Recognition of a spore coat protein by an antibody Fv

The target was a spore coat protein from Bacillota, or possibly one domain of it. The site addressed by the binder was largely helical and mixed charged, polar and nonpolar side chains.

Target sequence: MLTEQEIMNNALKEMLFHEESMAKKYAHLSQQIHDPKLKQMLKEMEQGARNHYNTLTQTMSKFSIV

The binder was an antibody Fv of 234 residues, numbered here sequentially along each chain rather than by an antibody convention.

Starting design: VH: QVQLQQSGPRLVRPSQTLSLTCAISGDSVSASRIYWSWIRQSPSRGLEWLGRTYYYDVWVNDYAVSVKSRITVNPDTSRNQFTLQLNSVTPEDTALYYCARLIHSPKEYYFDYWGQGTLVTVSS VL: QSALTQPASVSGSPGQSITISCTGTSSDVGSLLFVSWYQQHPDKAPKVLLYDVNKRPSGVSSRFSGSKSGNTASLTISGLQAEDQADYHCSSLANMFTDVFGGGTKLTVL

Predicted complex (target, then binder):
Amino acid sequence: MLTEQEIMNNALKEMLFHEESMAKKYAHLSQQIHDPKLKQMLKEMEQGARNHYNTLTQTMSKFSIV
Amino acid sequence: QVQLQQSGPRLVRPSQTLSLTCAISGDSVSASRIYWSWIRQSPSRGLEWLGRTYYYDVWVNDYAVSVKSRITVNPDTSRNQFTLQLNSVTPEDTALYYCARLIHSPKEYYFDYWGQGTLVTVSS
Amino acid sequence: QSALTQPASVSGSPGQSITISCTGTSSDVGSLLFVSWYQQHPDKAPKVLLYDVNKRPSGVSSRFSGSKSGNTASLTISGLQAEDQADYHCSSLANMFTDVFGGGTKLTVL
């Protein structure tokens, strides 16, 4: 049976992994797209994923996630 | 079971391109959740991560800022290997070069297999 | 200059415990995400000892343990043995796009 701390550790690490993956995918797609409006939207989505990543890392540090 | 075998020249002249190859056995260069990395080591700088290549629906590269303008890491799926090219070398690029496999998953993030190392001297 | 700072050397006697520190010196590495530790004997490639701060891969002795507090991760070697004399390196994810190594610590067993 997982403790609440173990559930939190696993969940935060999994969310961090997914935000990293999404940020990289948006960055790569934005390089492939020539339409300026779509390219800009993808760059904004990348920045959003980067912001979520940073929030997760700060949360993990604050709650001593290992 | 996984083995990384390095090859490439040990002496490169300044301003030329350093090229190294890392051949993979026991795994695929296109394996999911794996980063294929280049790392170098010198007495003055210790271990220095240079960059990586990996497959995530497309091929992706990430490079250290210090070498980003000069480095290329290329996968070769037909030969199951990946290469390092470092342009415009100087004597400061003299180092022991390693290729390494990094496991990239939510639960594991570390270099588990390393090549044997290739000492590259940059000198005229 | 490395963004992860390690002491250049540490020493200990057989049977003692020693600790090697790894401190993040910038905002990118200050959180010390996914810290891993590597042992390197002379003329050999590094070998992983710990990952994810304190996890041991199969085959690594329980004498090796890890911890993290604030911006500092620590490798502790208990029951020090002559075979532990080696260089020790920490590594961390610097940001989504880069990895980083500490400068390395030479352990001498007296």

All structures and binding effects were predicted by computation, and none was measured in an experiment. Each trial was built on, and compared with, the best design so far, called the template. The starting design could not be placed reliably on the target, so its contacts were unknown.

Trial 1 combined heavy-chain P106I in CDR-H3 with light-chain N54W in CDR-L2, and predicted binding was essentially unchanged. Both replacements added nonpolar bulk, but the binder's position remained uncertain, leaving no contacts to interpret.

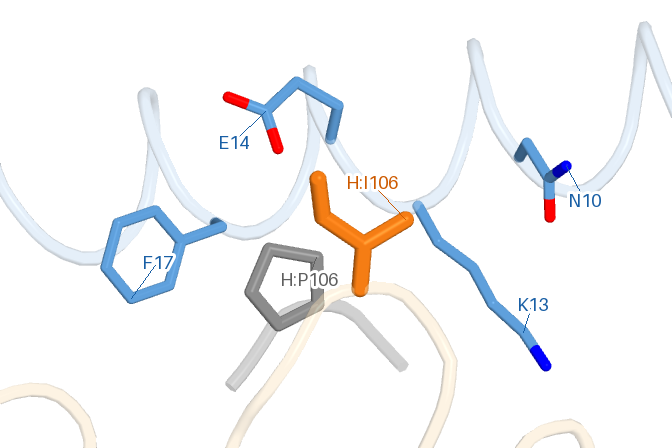
Heavy-chain P106I is shown with the old side chain in gray, the new one in orange, and target Asn10, Lys13, Glu14 and Phe17 in blue. The close-ups each come from a single predicted structure, whose polar contacts are dashed; the text follows the consensus of the predictions, so the two can differ.

In trial 2, heavy-chain P106L together with light-chain F97Q in CDR-L3 was predicted to weaken binding. One loop lost a rigid proline and the other an aromatic ring. Without a dependable model of the complex, the loss could not be traced to either.

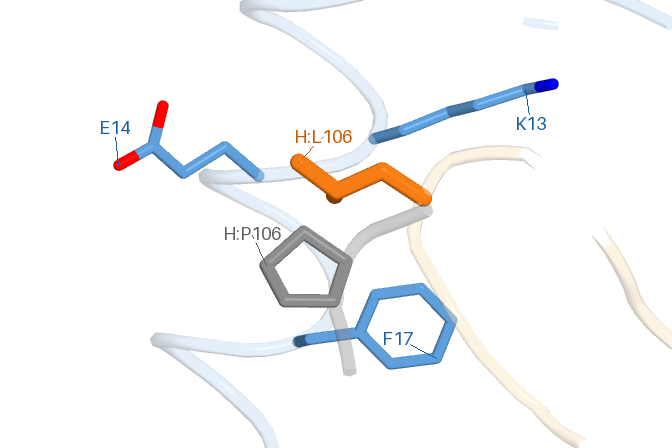
Heavy-chain P106L is shown with target Lys13, Glu14 and Phe17.

Trial 3 paired heavy-chain Y56T in CDR-H2 with light-chain M96D in CDR-L3 and left predicted binding about the same. The new threonine made no consistent contact with the target, and the new aspartate only grazed target Arg50, forming no salt bridge. Neither was kept.

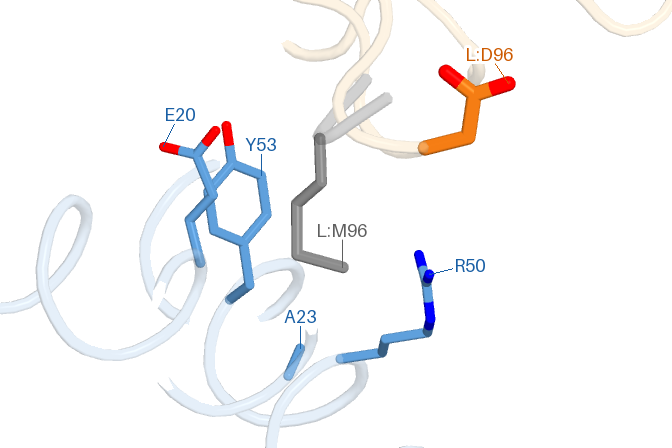
Light-chain M96D is shown with target Glu20, Ala23, Arg50 and Tyr53.

With heavy-chain D57Q in CDR-H2 and light-chain M96V, trial 4 reduced predicted binding. The pair removed a negative charge and exchanged a flexible side chain for a short, branched one, but no reliable contacts showed which mattered.

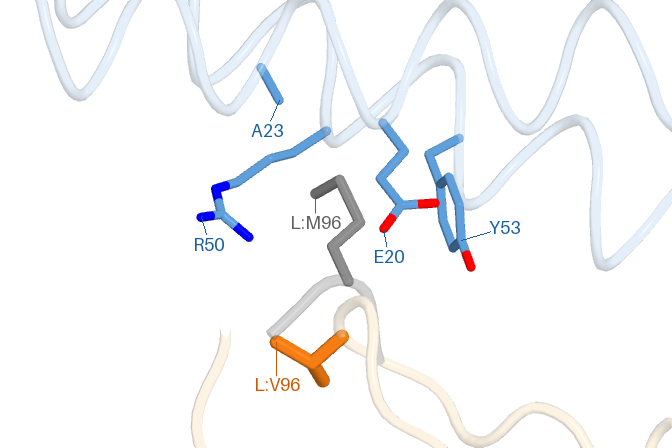
Light-chain M96V is shown with target Glu20, Ala23, Arg50 and Tyr53.

Trial 5 made two replacements in CDR-L2, light-chain D52L and N54Q, with no appreciable effect on predicted binding. The loop lost an acidic group, and the binder still lacked a defined orientation.

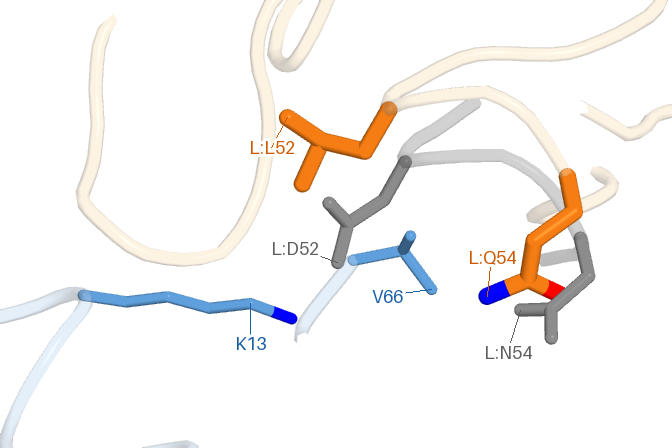
Light-chain D52L and N54Q are shown with target Lys13 and Val66.

Light-chain F97L, made alone in trial 6, was predicted to weaken binding. A smaller aliphatic side chain was evidently a poor substitute for the ring, although the uncertain complex offered no structural reason.

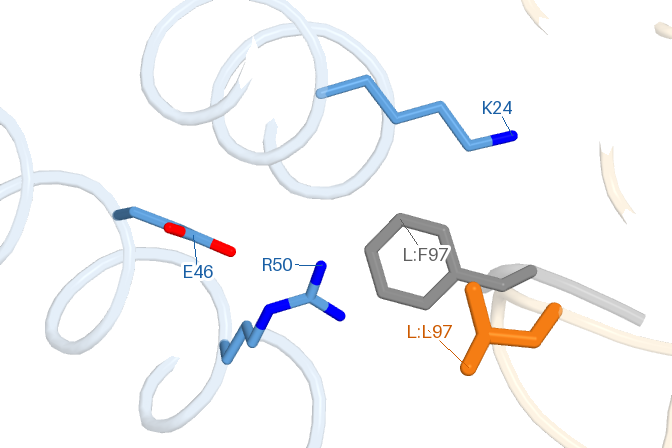
Light-chain F97L is shown with target Lys24, Glu46 and Arg50.

Trial 7 introduced light-chain M96I and F97T, and predicted binding was reduced. Two adjacent beta-branched residues may have restricted the shape of CDR-L3, but there were no trustworthy contacts against which to check this.

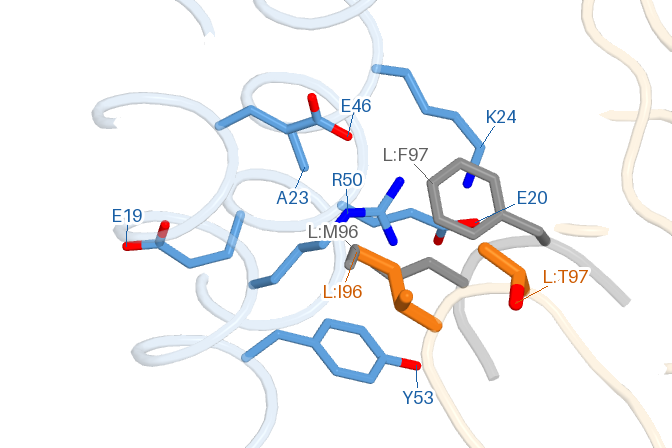
Light-chain M96I and F97T are shown with target Glu19, Glu20, Ala23, Lys24, Glu46, Arg50 and Tyr53.

In trial 8, heavy-chain V58I in CDR-H2 and light-chain F97K reduced predicted binding. The first slightly enlarged a nonpolar side chain and the second added a positive charge. Their effects could not be separated, and the interface remained undefined.

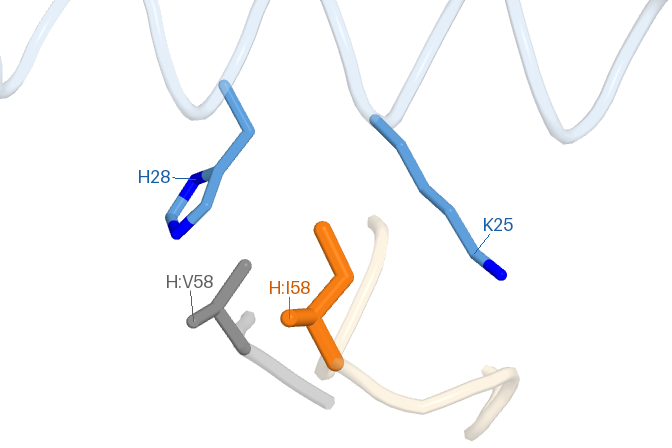
Heavy-chain V58I is shown with target Lys25 and His28.

Trial 9, comprising heavy-chain D57E and P106M, was predicted to weaken binding. Both new side chains were longer and more flexible, but the model was too uncertain to explain the result. The starting design remained the template.

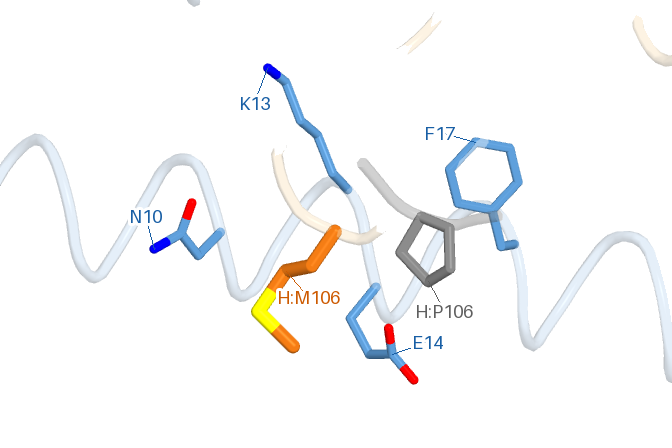
Heavy-chain P106M is shown with target Asn10, Lys13, Glu14 and Phe17.

Trial 10 made the single replacement light-chain M96W, and predicted binding was effectively unchanged. With either methionine or the bulkier tryptophan, the binder had no settled position on the target.

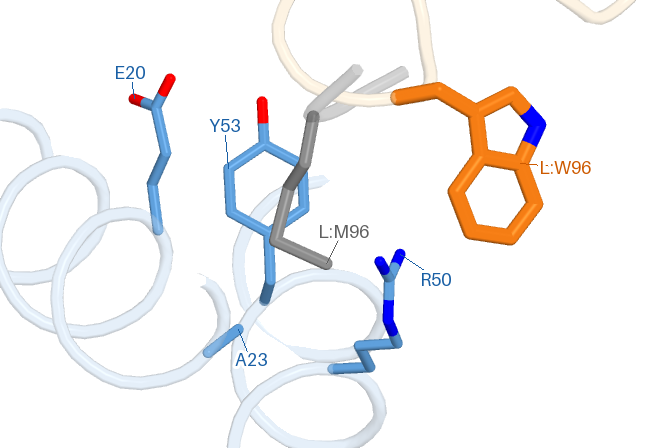
Light-chain M96W is shown with target Glu20, Ala23, Arg50 and Tyr53.

In trial 11, light-chain F97D greatly improved predicted binding. Whereas no contacts could be assigned to the phenylalanine, the aspartate formed salt bridges with target Lys24 and Arg50 in a complex that was now defined. Its carboxylate linked two basic residues far apart in sequence and probably anchored CDR-L3. This reading fitted the earlier variants at the position, since glutamine, leucine and threonine offered no negative charge and lysine offered the opposite one, though only leucine had been tried alone. Aspartate at neighboring light-chain position 96 had brought no gain as part of trial 3, suggesting that the exact placement of the charge mattered. The F97D variant became the template.

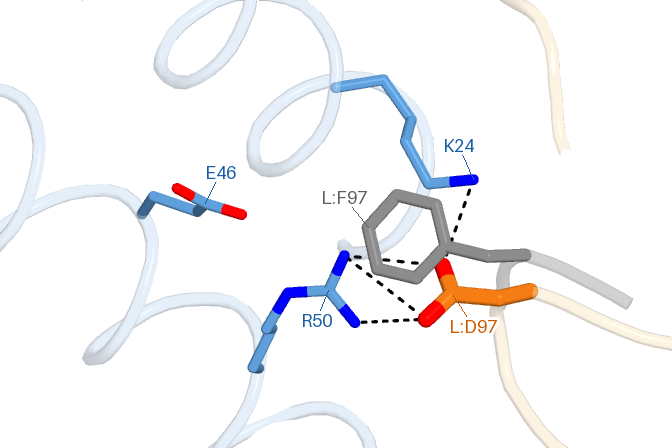
Light-chain F97D is shown with target Lys24, Glu46 and Arg50.

Trial 12 combined light-chain S31E and L33Y in CDR-L1, and predicted binding was sharply reduced. The glutamate rested against target Ser61, which the serine had only brushed. The leucine, however, had packed against target Thr57 and Met60, and the tyrosine retained only Met60. Farther away, heavy-chain Tyr54 lost its hydrogen bonds to target Glu20 and Lys24, while a close approach of like charges between heavy-chain Asp62 and target Glu20 also disappeared. These remote changes suggested that the larger side chains had shifted the whole binder, although neither replacement could be blamed individually. Both were discarded.

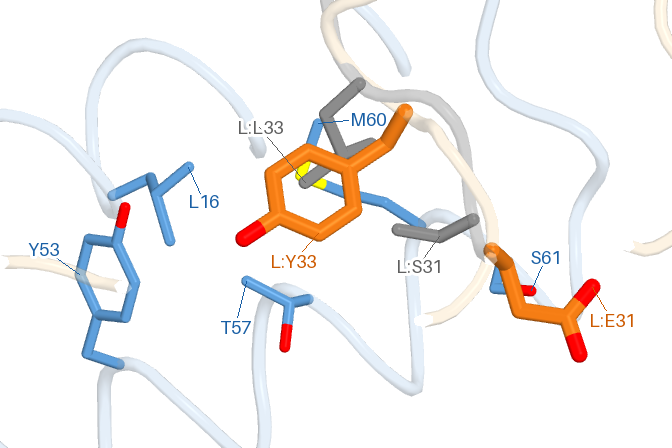
Light-chain S31E and L33Y are shown with target Leu16, Tyr53, Thr57, Met60 and Ser61.

Trial 13 applied light-chain M96W to the template carrying F97D, where it was predicted to weaken binding severely. The methionine had nestled among target Glu20, Ala23, Lys24, Arg50 and Tyr53, whereas with tryptophan the complex could no longer be modelled reliably. A flexible methionine can conform to an aromatic ring and to the hydrocarbon portions of charged side chains, and the rigid indole was probably too large for this space. The same replacement had been neutral in trial 10, perhaps because there was then no defined interface to disrupt. Methionine was retained.

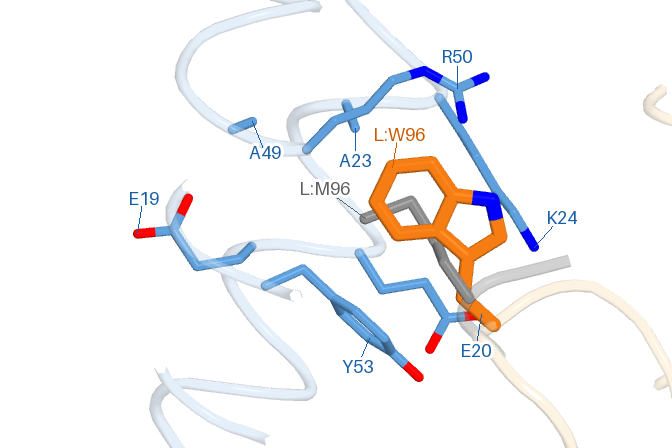
Light-chain M96W is shown with target Glu19, Glu20, Ala23, Lys24, Ala49, Arg50 and Tyr53.

Heavy-chain Y56Q, in trial 14, was predicted to strengthen binding. The tyrosine had lain against target Phe17, Glu20 and Ser21, while the glutamine made only glancing contact with target Ser21 and Lys25, so local contacts did not explain the gain. Elsewhere, heavy-chain Pro106 came to pack against target Lys13 and Phe17, and heavy-chain Asp62 no longer sat close to the like charge of target Glu20, although heavy-chain Tyr54 lost its hydrogen bond to that glutamate. Removing the ring may have let the heavy chain settle more favorably. Threonine had also removed it in trial 3 without benefit, but alongside another replacement and in a design lacking light-chain Asp97. Y56Q was carried into the template.

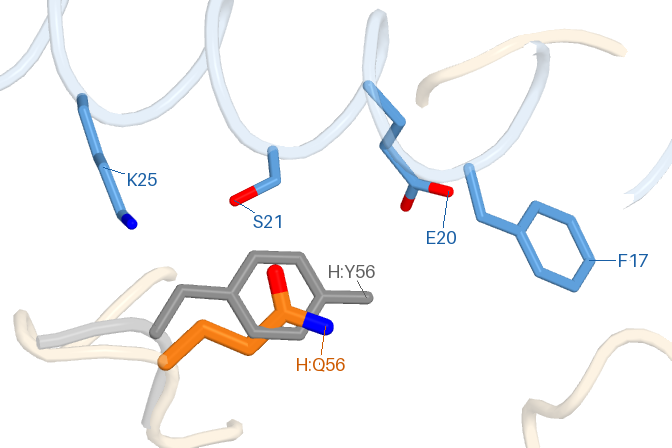
Heavy-chain Y56Q is shown with target Phe17, Glu20, Ser21 and Lys25.

Trial 15 joined light-chain S31R with light-chain T98S in CDR-L3, and predicted binding was improved. Serine at position 31 had scarcely reached target Thr57 and Ser61, whereas arginine lay against both and against target Gln58. Light-chain Phe34 also gained contact with target Met60. Neither threonine nor serine at light-chain position 98 engaged the target steadily. The reach of arginine along the helix was therefore a plausible explanation, but an indirect contribution from T98S could not be excluded. Both replacements were kept.

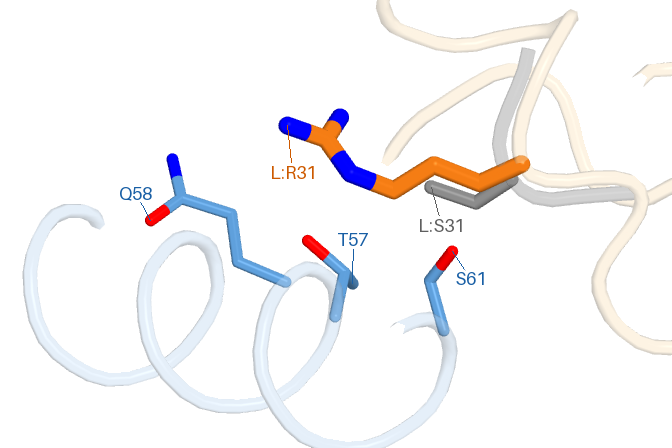
Light-chain S31R is shown with target Thr57, Gln58 and Ser61.

The best design of the series thus carried heavy-chain Y56Q and light-chain S31R, F97D and T98S. Its predicted binding was greatly improved over the start, and its interface was modelled with confidence.

Final design: VH: QVQLQQSGPRLVRPSQTLSLTCAISGDSVSASRIYWSWIRQSPSRGLEWLGRTYYQDVWVNDYAVSVKSRITVNPDTSRNQFTLQLNSVTPEDTALYYCARLIHSPKEYYFDYWGQGTLVTVSS VL: QSALTQPASVSGSPGQSITISCTGTSSDVGRLLFVSWYQQHPDKAPKVLLYDVNKRPSGVSSRFSGSKSGNTASLTISGLQAEDQADYHCSSLANMDSDVFGGGTKLTVL

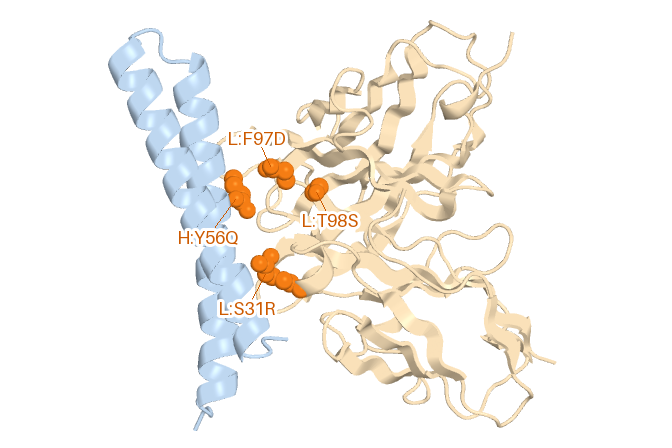
The whole final complex is shown with the target in pale blue, the binder in pale orange, and the side chains that differ from the start as orange spheres.

The predictions favored a binder that matched the target's charges while covering its nonpolar surfaces. The clearest preferences lay in CDR-L3: aspartate at light-chain position 97 to bridge target Lys24 and Arg50, and a pliable methionine at 96 to fit beside target Ala23 and Tyr53. With these in place, glutamine was preferred to tyrosine at heavy-chain position 56. Arginine at light-chain position 31 and leucine at 33 suited the target stretch from Thr57 to Ser61, though that evidence came from paired replacements.

Other positions supported the modelled interface without being tested singly. Heavy-chain Arg33, Arg52, Asp57 and Asp62 formed salt bridges with target Glu14, Glu20, Lys25 and Lys24, respectively, as did light-chain Asp52 with target Lys13. Heavy-chain Tyr35 and His104 made hydrogen bonds to target Glu20. The rings of heavy-chain His104, Pro106 and Tyr109 and light-chain Phe34 gathered around target Phe17, while heavy-chain Val58 and Val60 covered target His28 and Lys24. Like charges remained close between heavy-chain Arg52 and target Lys24, and between light-chain Lys55 and target Lys13.

The predictions disfavored lysine and the neutral side chains tried at light-chain position 97, tryptophan at light-chain position 96 once the neighboring salt bridges had formed, and the combination of glutamate and tyrosine at light-chain positions 31 and 33.